Researcher: This site on NimA, a bacterial nitroimidazole reductase, sets greasy side chains beside exposed backbone and a cluster of positive charges. How does a 65-residue minibinder satisfy them all?

The target is: MRKDVTDDPAIVAEVLRAAEFMSLAVQDAQGLYCVPVNFACRDGVLFFHSAKKGRKIEALRRAEAAGTSVAFSAATDLKVKTGDKACQWGYTFRCVLGSGTVRELSDPAEARAGLGVIMAKYAGSDDFPYDEGILTKTAVLALRVGQATARLKLA

The starting binder is: MTYEFDTLEEAKAFLEEQGAKLILFDFDDGDDPDSDSVEIYFSKENGKFWQLIAGDDLVEVHELR

Co-folded model of the target and the binder:
């Protein structure tokens, strides 16, 4: 494994905690579909939401039914490094590449818990109103990470 | 409480008037006319959460309690 790449779960989890969103790559009838989602990671599971109708959710349901992997990537802390000479210019960043299996959370209690994980990241608290209306139109999905590596380009 | 709008622009203007900021986006570039978009907004000023649902002919904003 390259020196700037690790599969250490703690490092992978920290990059995923810091990243604002991830891109999902999933196969559907039209080909490869790549789409960004908000997400939150807990215990090796990436939780995210979707509308219950559309290409994204249909592709994910197909992947679940077939048991096929969904790929993801997330990057954070992107900075352009500058200098007096062109050879001194570059990037610093942290990113994760990975894949796993998805499941739509059809049980209302499980979906509410997953949404709570997401809300803790983006709203700073999972203590918000969980009325039945929010889950009527909102699907909550879980991607169980099967394989992930982090790359840290810090200097 | 449910508010209905003819356009996404009007619904977003309403949310801005409520001091609500987008916290969960929903992006899907499929051409399916039945596709929905479901986004969550939050206002720090009054602690309220809002759900924006953009469907075929109607845009709804739901005040979450």
């Amino acid at each position: 494994m390259r020196k700037d790449v690790t599969d250490d779960p703690a490092i992978v989890a920290e990059v995923l905690r810091a990243a604002e969103f991830m891109s999902l790559a999933v196969q559907d009838a039209q080909g490869l579909y790549c789409v960004p989602v908000n997400f939150a990671c807990r215990d090796g599971v990436l939780f995210f939401h979707s509308a219950k109708k559309g290409r994204k959710i249909e592709a994910l349901r197909r992947a679940e039914a077939a048991g096929t992997s969904v790929a993801f990537s997330a990057a954070t802390d992107l900075k352009v490094k500058t200098g007096d000479k062109a050879c001194q210019w570059g990037y610093t960043f942290r990113c994760v590449l990975g894949s796993g299996t998805v499941r739509e959370l059809s049980d209302p209690a499980e979906a509410r818990a997953g949404l709570g994980v997401i809300m803790a990241k983006y709203a700073g608290s999972d203590d918000f109103p969980y009325d039945e209306g929010i889950l009527t139109k909102t699907a909550v999905l879980a991607l169980r990470v099967g394989q992930a590596t982090a790359r840290l380009k810090l200097a | 409480m449910t508010y209905e709008f003819d356009t996404l622009e009007e619904a977003k203007a309403f949310l801005e008037e409520q001091g609500a900021k987008l916290i969960l986006f929903d992006f899907d570039d499929g051409d399916d006319p039945d596709s929905d978009s479901v986004e969550i907004y939050f206002s720090k000023e009054n602690g309220k959460f809002w759900q924006l649902i953009a469907g075929d002919d109607l845009v709804e904003v739901h005040e979450l309690r």

Modeller: Every structure and binding effect here is computed, not measured. Each variant is compared with the reference, the best design so far. Swaps are always in the binder.

Researcher: What does I23→F do in strand 2?

Modeller: It ranks about level. The ring keeps contact with target M119 and adds Y122 and A123, but binder L24 loses M119 and binder F49 loses A123, so packing seems merely redistributed.

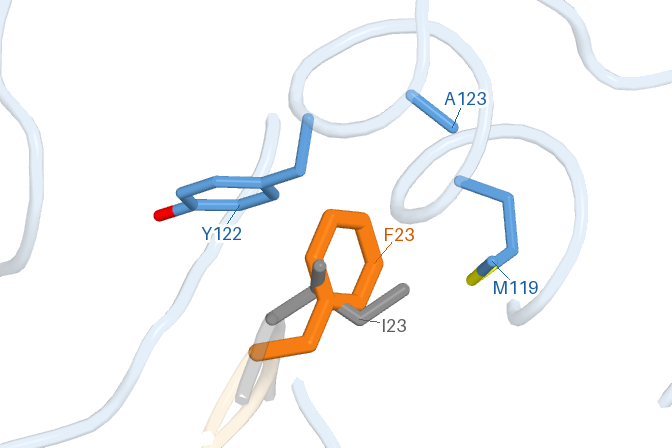
I23→F beside target M119, Y122 and A123, with the old side chain gray, the new one orange and target residues blue. Throughout, dashed lines are the polar contacts of just the one model drawn; some don't hold up in repeat predictions, and the text doesn't count them.

Researcher: And the loop swaps D29→I and S35→D?

Modeller: The pair ranks lower. D29 lay against target Y33, and S35 grazed K53, G54 and R55. The variant has no reliable pose to explain the decline.

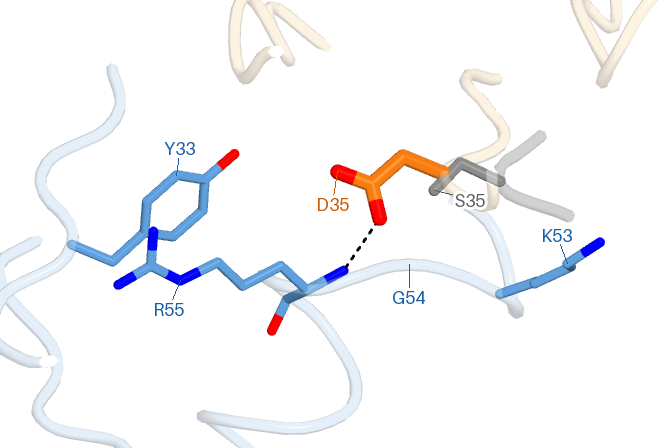
S35→D with target Y33, K53, G54 and R55.

Researcher: F25→L with D34→Q, also in loops?

Modeller: This is expected to be a weaker binder. Leucine retains target F21 and the backbone hydrogen bond to N38, but loses packing on P36, V37 and N38, and the backbone bond to H49. Position 34 still only brushes target K53. Neither swap is isolated.

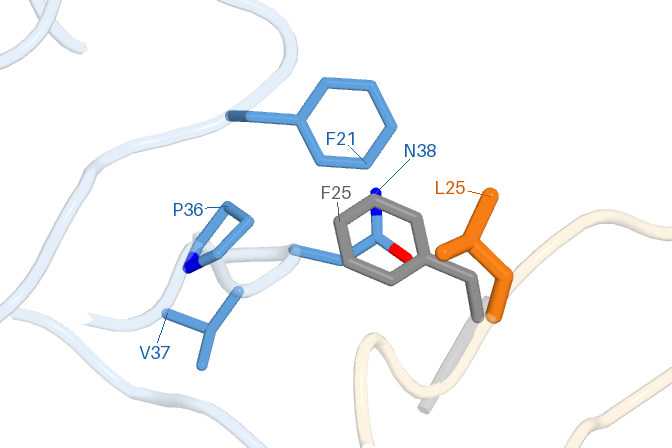
F25→L with target F21, P36, V37 and N38.

Researcher: L24→V in strand 2?

Modeller: Predicted affinity hardly moves. Valine keeps target N38, H49, I118 and Y122, and binder I40 takes over the lost M119 contact, which may compensate.

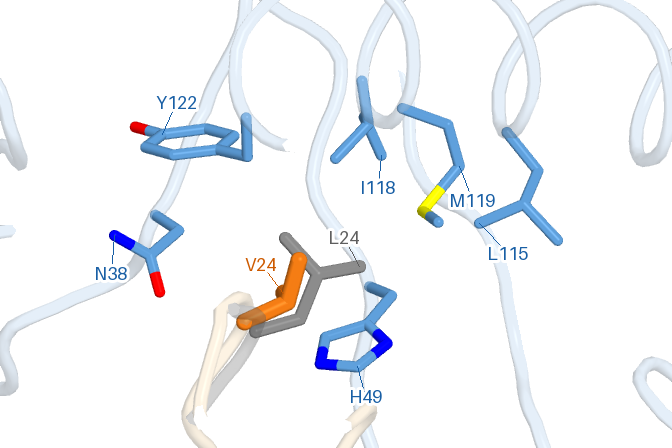
L24→V with target N38, H49, I118, M119 and Y122.

Researcher: What about F25→A with D28→N?

Modeller: The modelled interface improves, making this the reference. Alanine gives up the ring's packing but keeps the backbone bonds to target N38 and H49, while binder F27 moves onto target F21. Backbone pairing may matter more here than bulk. Position 28 has no steady contact either way, though losing its charge could contribute.

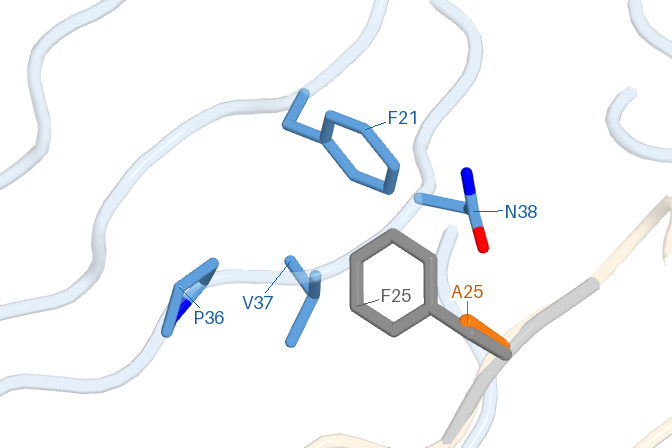
F25→A with target F21, P36, V37 and N38.

Researcher: A25→S together with V38→F in strand 3?

Modeller: That scores far below the reference, with no dependable pose. Binder V38 sat against target A51, K137 and T138, its backbone bonded to H49. A ring might crowd that pairing, but serine could also be responsible.

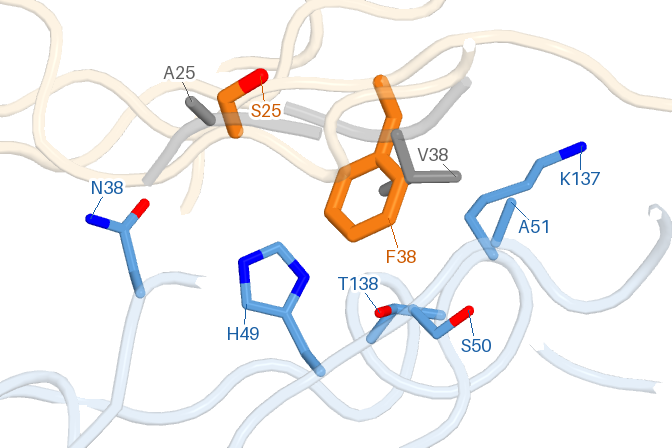
V38→F and A25→S with target N38, H49, A51, K137 and T138.

Researcher: D29→S alone?

Modeller: The ranking is essentially unchanged. Contact with target Y33 and a salt bridge to R55 both disappear, suggesting that these are dispensable.

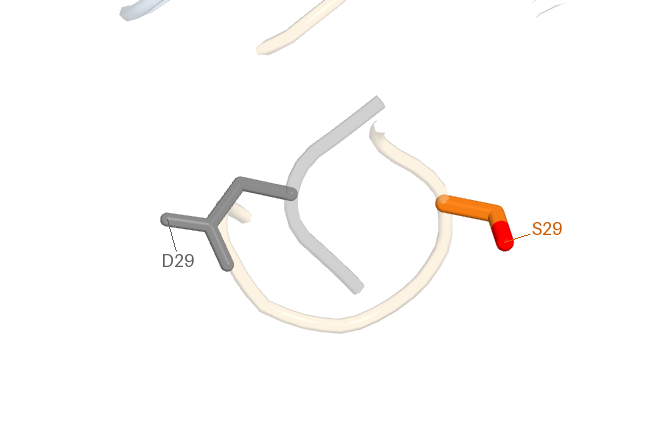
D29→S, with the old binder laid onto the new pose and no target residue close enough to draw.

Researcher: D26→Y and D29→Y?

Modeller: Together they are expected to reduce affinity sharply. The aspartates paired with target K56 and R55, and no trustworthy pose remains. Since serine is tolerated at 29, the likelier causes are the lost charge at 26 or the added bulk.

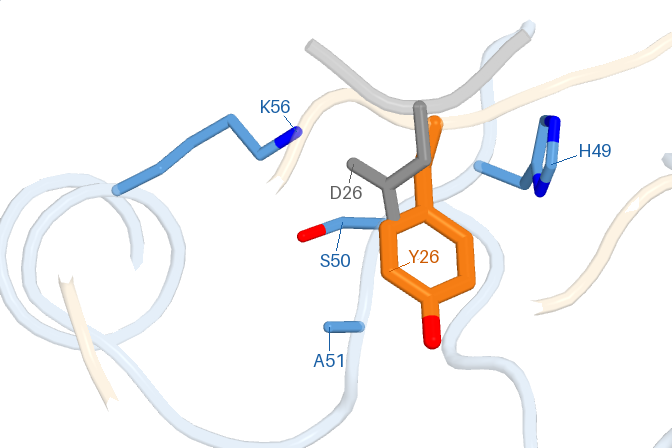
D26→Y with target H49, S50, A51 and K56.

Researcher: How do the loop swaps F27→H and D36→E fare?

Modeller: The modelled interface deteriorates. The more polar histidine leaves target F21 and P36 for V35. Glutamate gains a salt bridge to target K137, but the backbone bond to K53 goes. Either loss could matter.

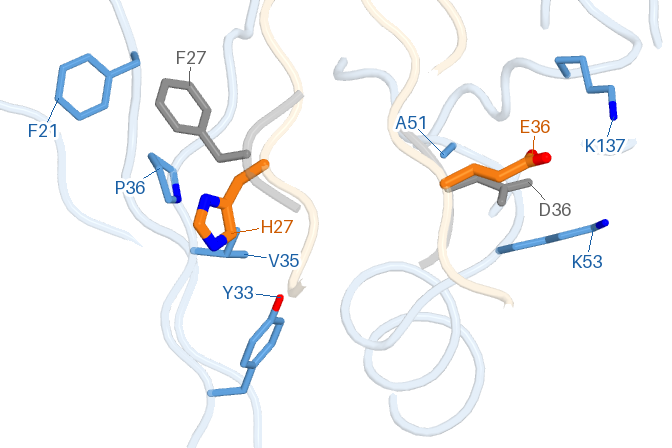
F27→H and D36→E with target F21, V35, P36, K53 and K137.

Researcher: S37→V with V38→F, neighbours in strand 3?

Modeller: They rank much lower, and the pose becomes uncertain. S37 only skimmed target A51. Both variants carrying F38 fall steeply, which suggests little room beside the backbone bond to target H49, although that swap never appears alone.

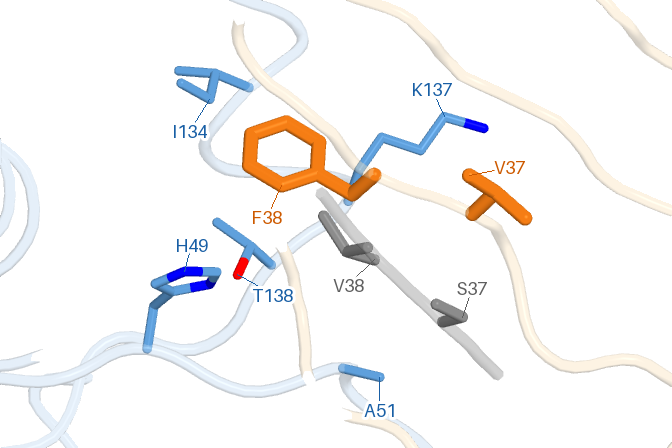
V38→F and S37→V with target H49, A51, I134, K137 and T138.

Researcher: D26→E?

Modeller: It scores on a par with the reference. Glutamate preserves the salt bridge to target K56 and adds a hydrogen bond to the A51 backbone. Either acid seems to serve.

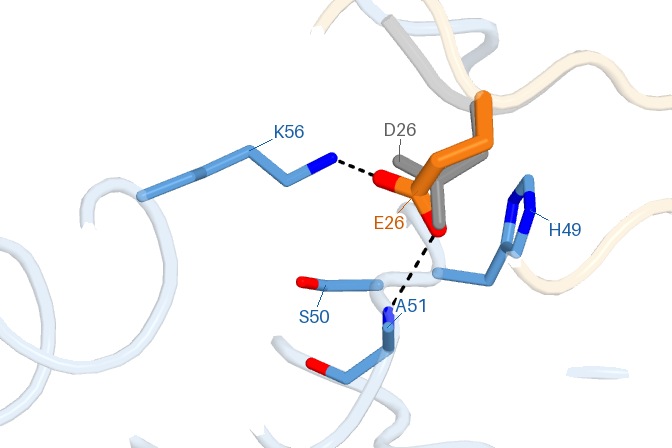
D26→E with target H49, S50, A51 and K56.

Researcher: S35→A in the loop, with Q51→F in strand 4?

Modeller: This is expected to be a stronger binder and becomes the reference. Glutamine hydrogen-bonded to target T138 and the I134 backbone, whereas phenylalanine nestles against L115, M119 and I134. Alanine gives up a bond to the target R55 backbone. Covering greasy surface plausibly outweighs those losses, but the swaps share the credit.

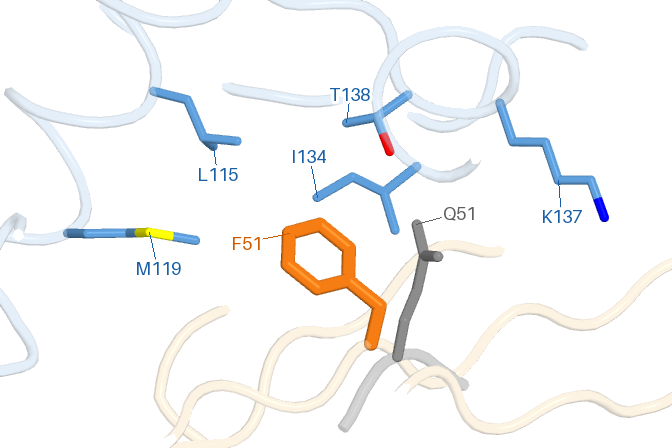
Q51→F with target L115, M119, I134, K137 and T138.

Researcher: D36→S, plus L64→I in strand 5?

Modeller: The pair ranks much the same. Serine keeps the backbone bond to target K53, which needs no particular side chain. Isoleucine holds target F128 but releases P129, D131 and I134, perhaps offset by binder H62 bonding to D131.

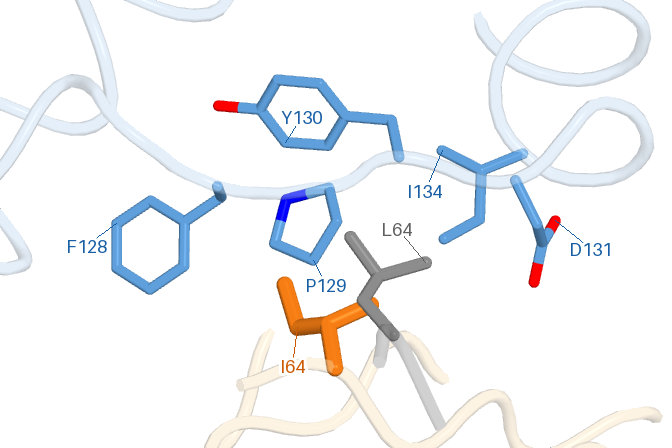
L64→I with target F128, P129, D131 and I134.

Researcher: L24→F and S37→K?

Modeller: That variant scores well below the reference and lacks a credible pose. L24 fitted among target N38, I118 and Y122, where a ring may be too large. Lysine also brings positive charge toward an already basic region, so the cause is unresolved.

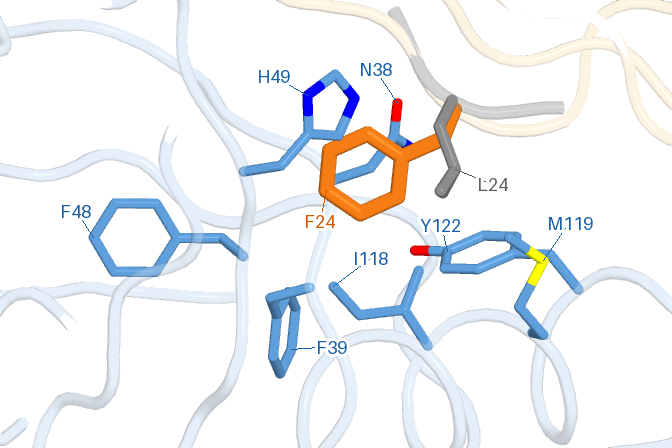
L24→F with target N38, H49, I118, M119 and Y122.

Researcher: F27→E with L64→R?

Modeller: Predicted affinity drops steeply. Glutamate abandons target F21 and P36. Arginine forms a salt bridge with target D131 and keeps I134, but loses F128 and P129. Charges are probably poor replacements for this nonpolar packing, though their separate costs are unknown.

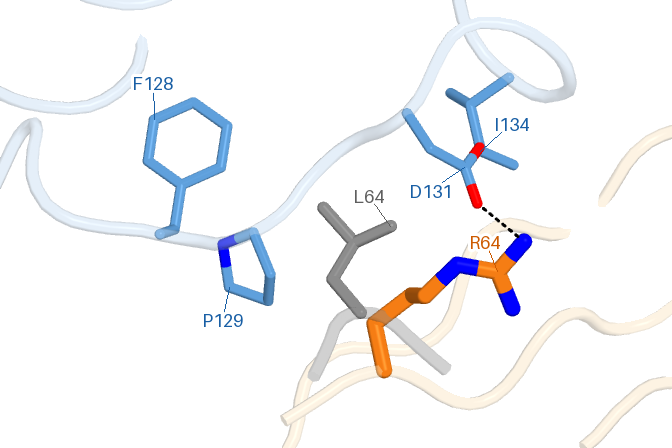
L64→R with target F128, P129, D131 and I134.

Researcher: D34→E and F51→L?

Modeller: The modelled interface deteriorates greatly. Leucine retains target I134 but no longer reaches L115 or M119, while position 34 stays at the fringe near target K53. Losing the broad ring is the likelier cause, though unproven.

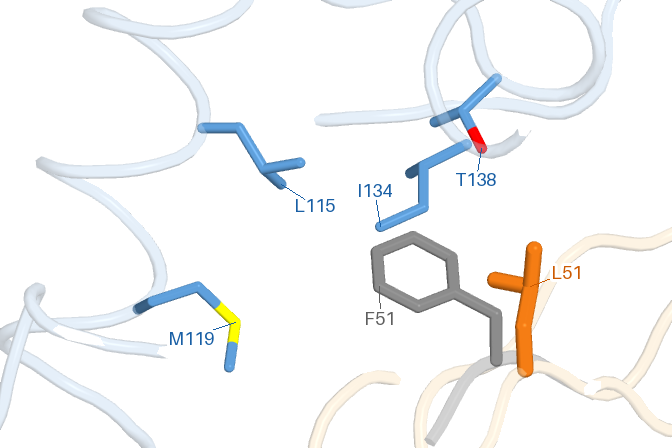
F51→L with target L115, M119, I134 and T138.

Researcher: D57→E, in a loop?

Modeller: No real change in affinity is expected. Neither acid makes lasting contact with the target, and the charge is conserved.

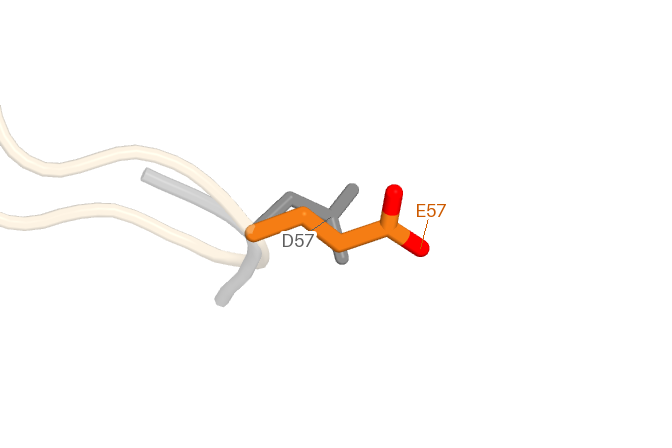
D57→E, with no target residue close enough to draw.

Researcher: F49→V in strand 4?

Modeller: It ranks higher and becomes the reference. Valine keeps target M119 and F128 while releasing A123 and S125. Binder F51 shifts from target L115 and M119 to Y130, which binder L64 now touches too. The smaller side chain may let its neighbours settle better.

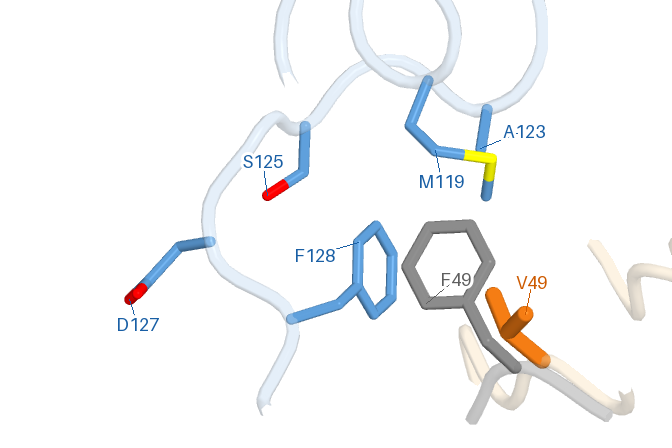
F49→V with target M119, A123, S125 and F128.

Researcher: And L64→I on that background?

Modeller: It scores about even. Isoleucine keeps target Y130 and trades P129 and I134 for F128, so either aliphatic shape appears acceptable.

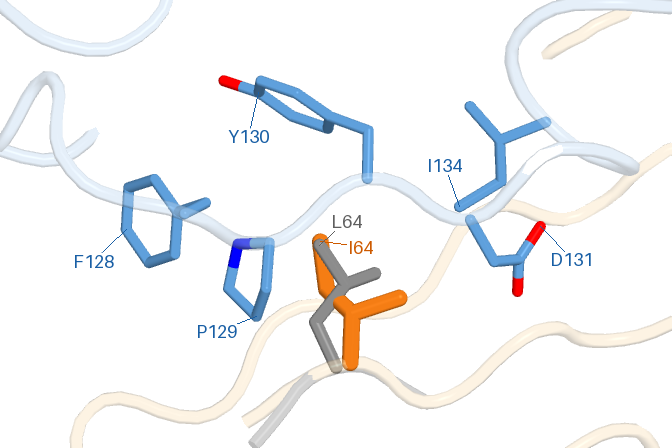
L64→I with target F128, P129, Y130 and I134.

Researcher: Which design comes out best overall?

Modeller: The one carrying F25→A, D28→N, S35→A, Q51→F and F49→V. It ranks far above the start, with a confidently predicted interface.

Its sequence is: MTYEFDTLEEAKAFLEEQGAKLILADFNDGDDPDADSVEIYFSKENGKVWFLIAGDDLVEVHELR

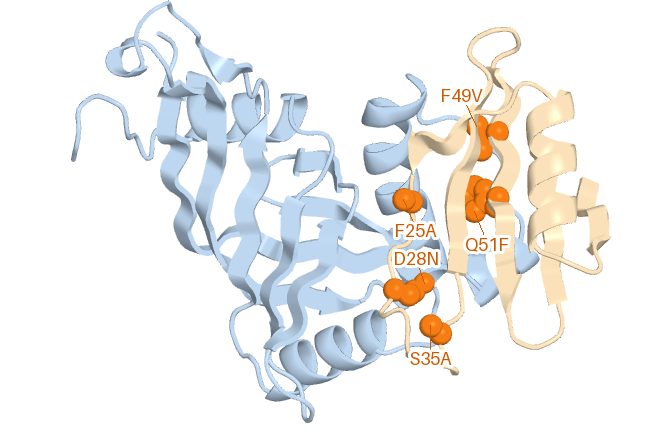
The whole final complex, with the target pale blue, the binder pale orange and side chains that differ from the start as orange spheres.

Researcher: So what does this target want?

Modeller: The predictions favor backbone hydrogen bonds from binder positions 25, 38 and 36 to target N38, H49 and K53, with alanine at 25 and valine at 38. Around these, they favor a modest aliphatic residue at 24 against target I118 and Y122, phenylalanine at 27 over F21 and P36, and an acid at 26 for K56.

On the greasy patch formed by target M119, F128, Y130 and I134, the preferred binder combination is valine at 49, phenylalanine at 51 and leucine or isoleucine at 64. Positions 29 and 57 tolerate the single swaps tried.

The predictions argue against rings at 24, 26 or 38, polar or charged replacements at 27, arginine at 64 and leucine at 51, though each of these warnings rests on paired swaps.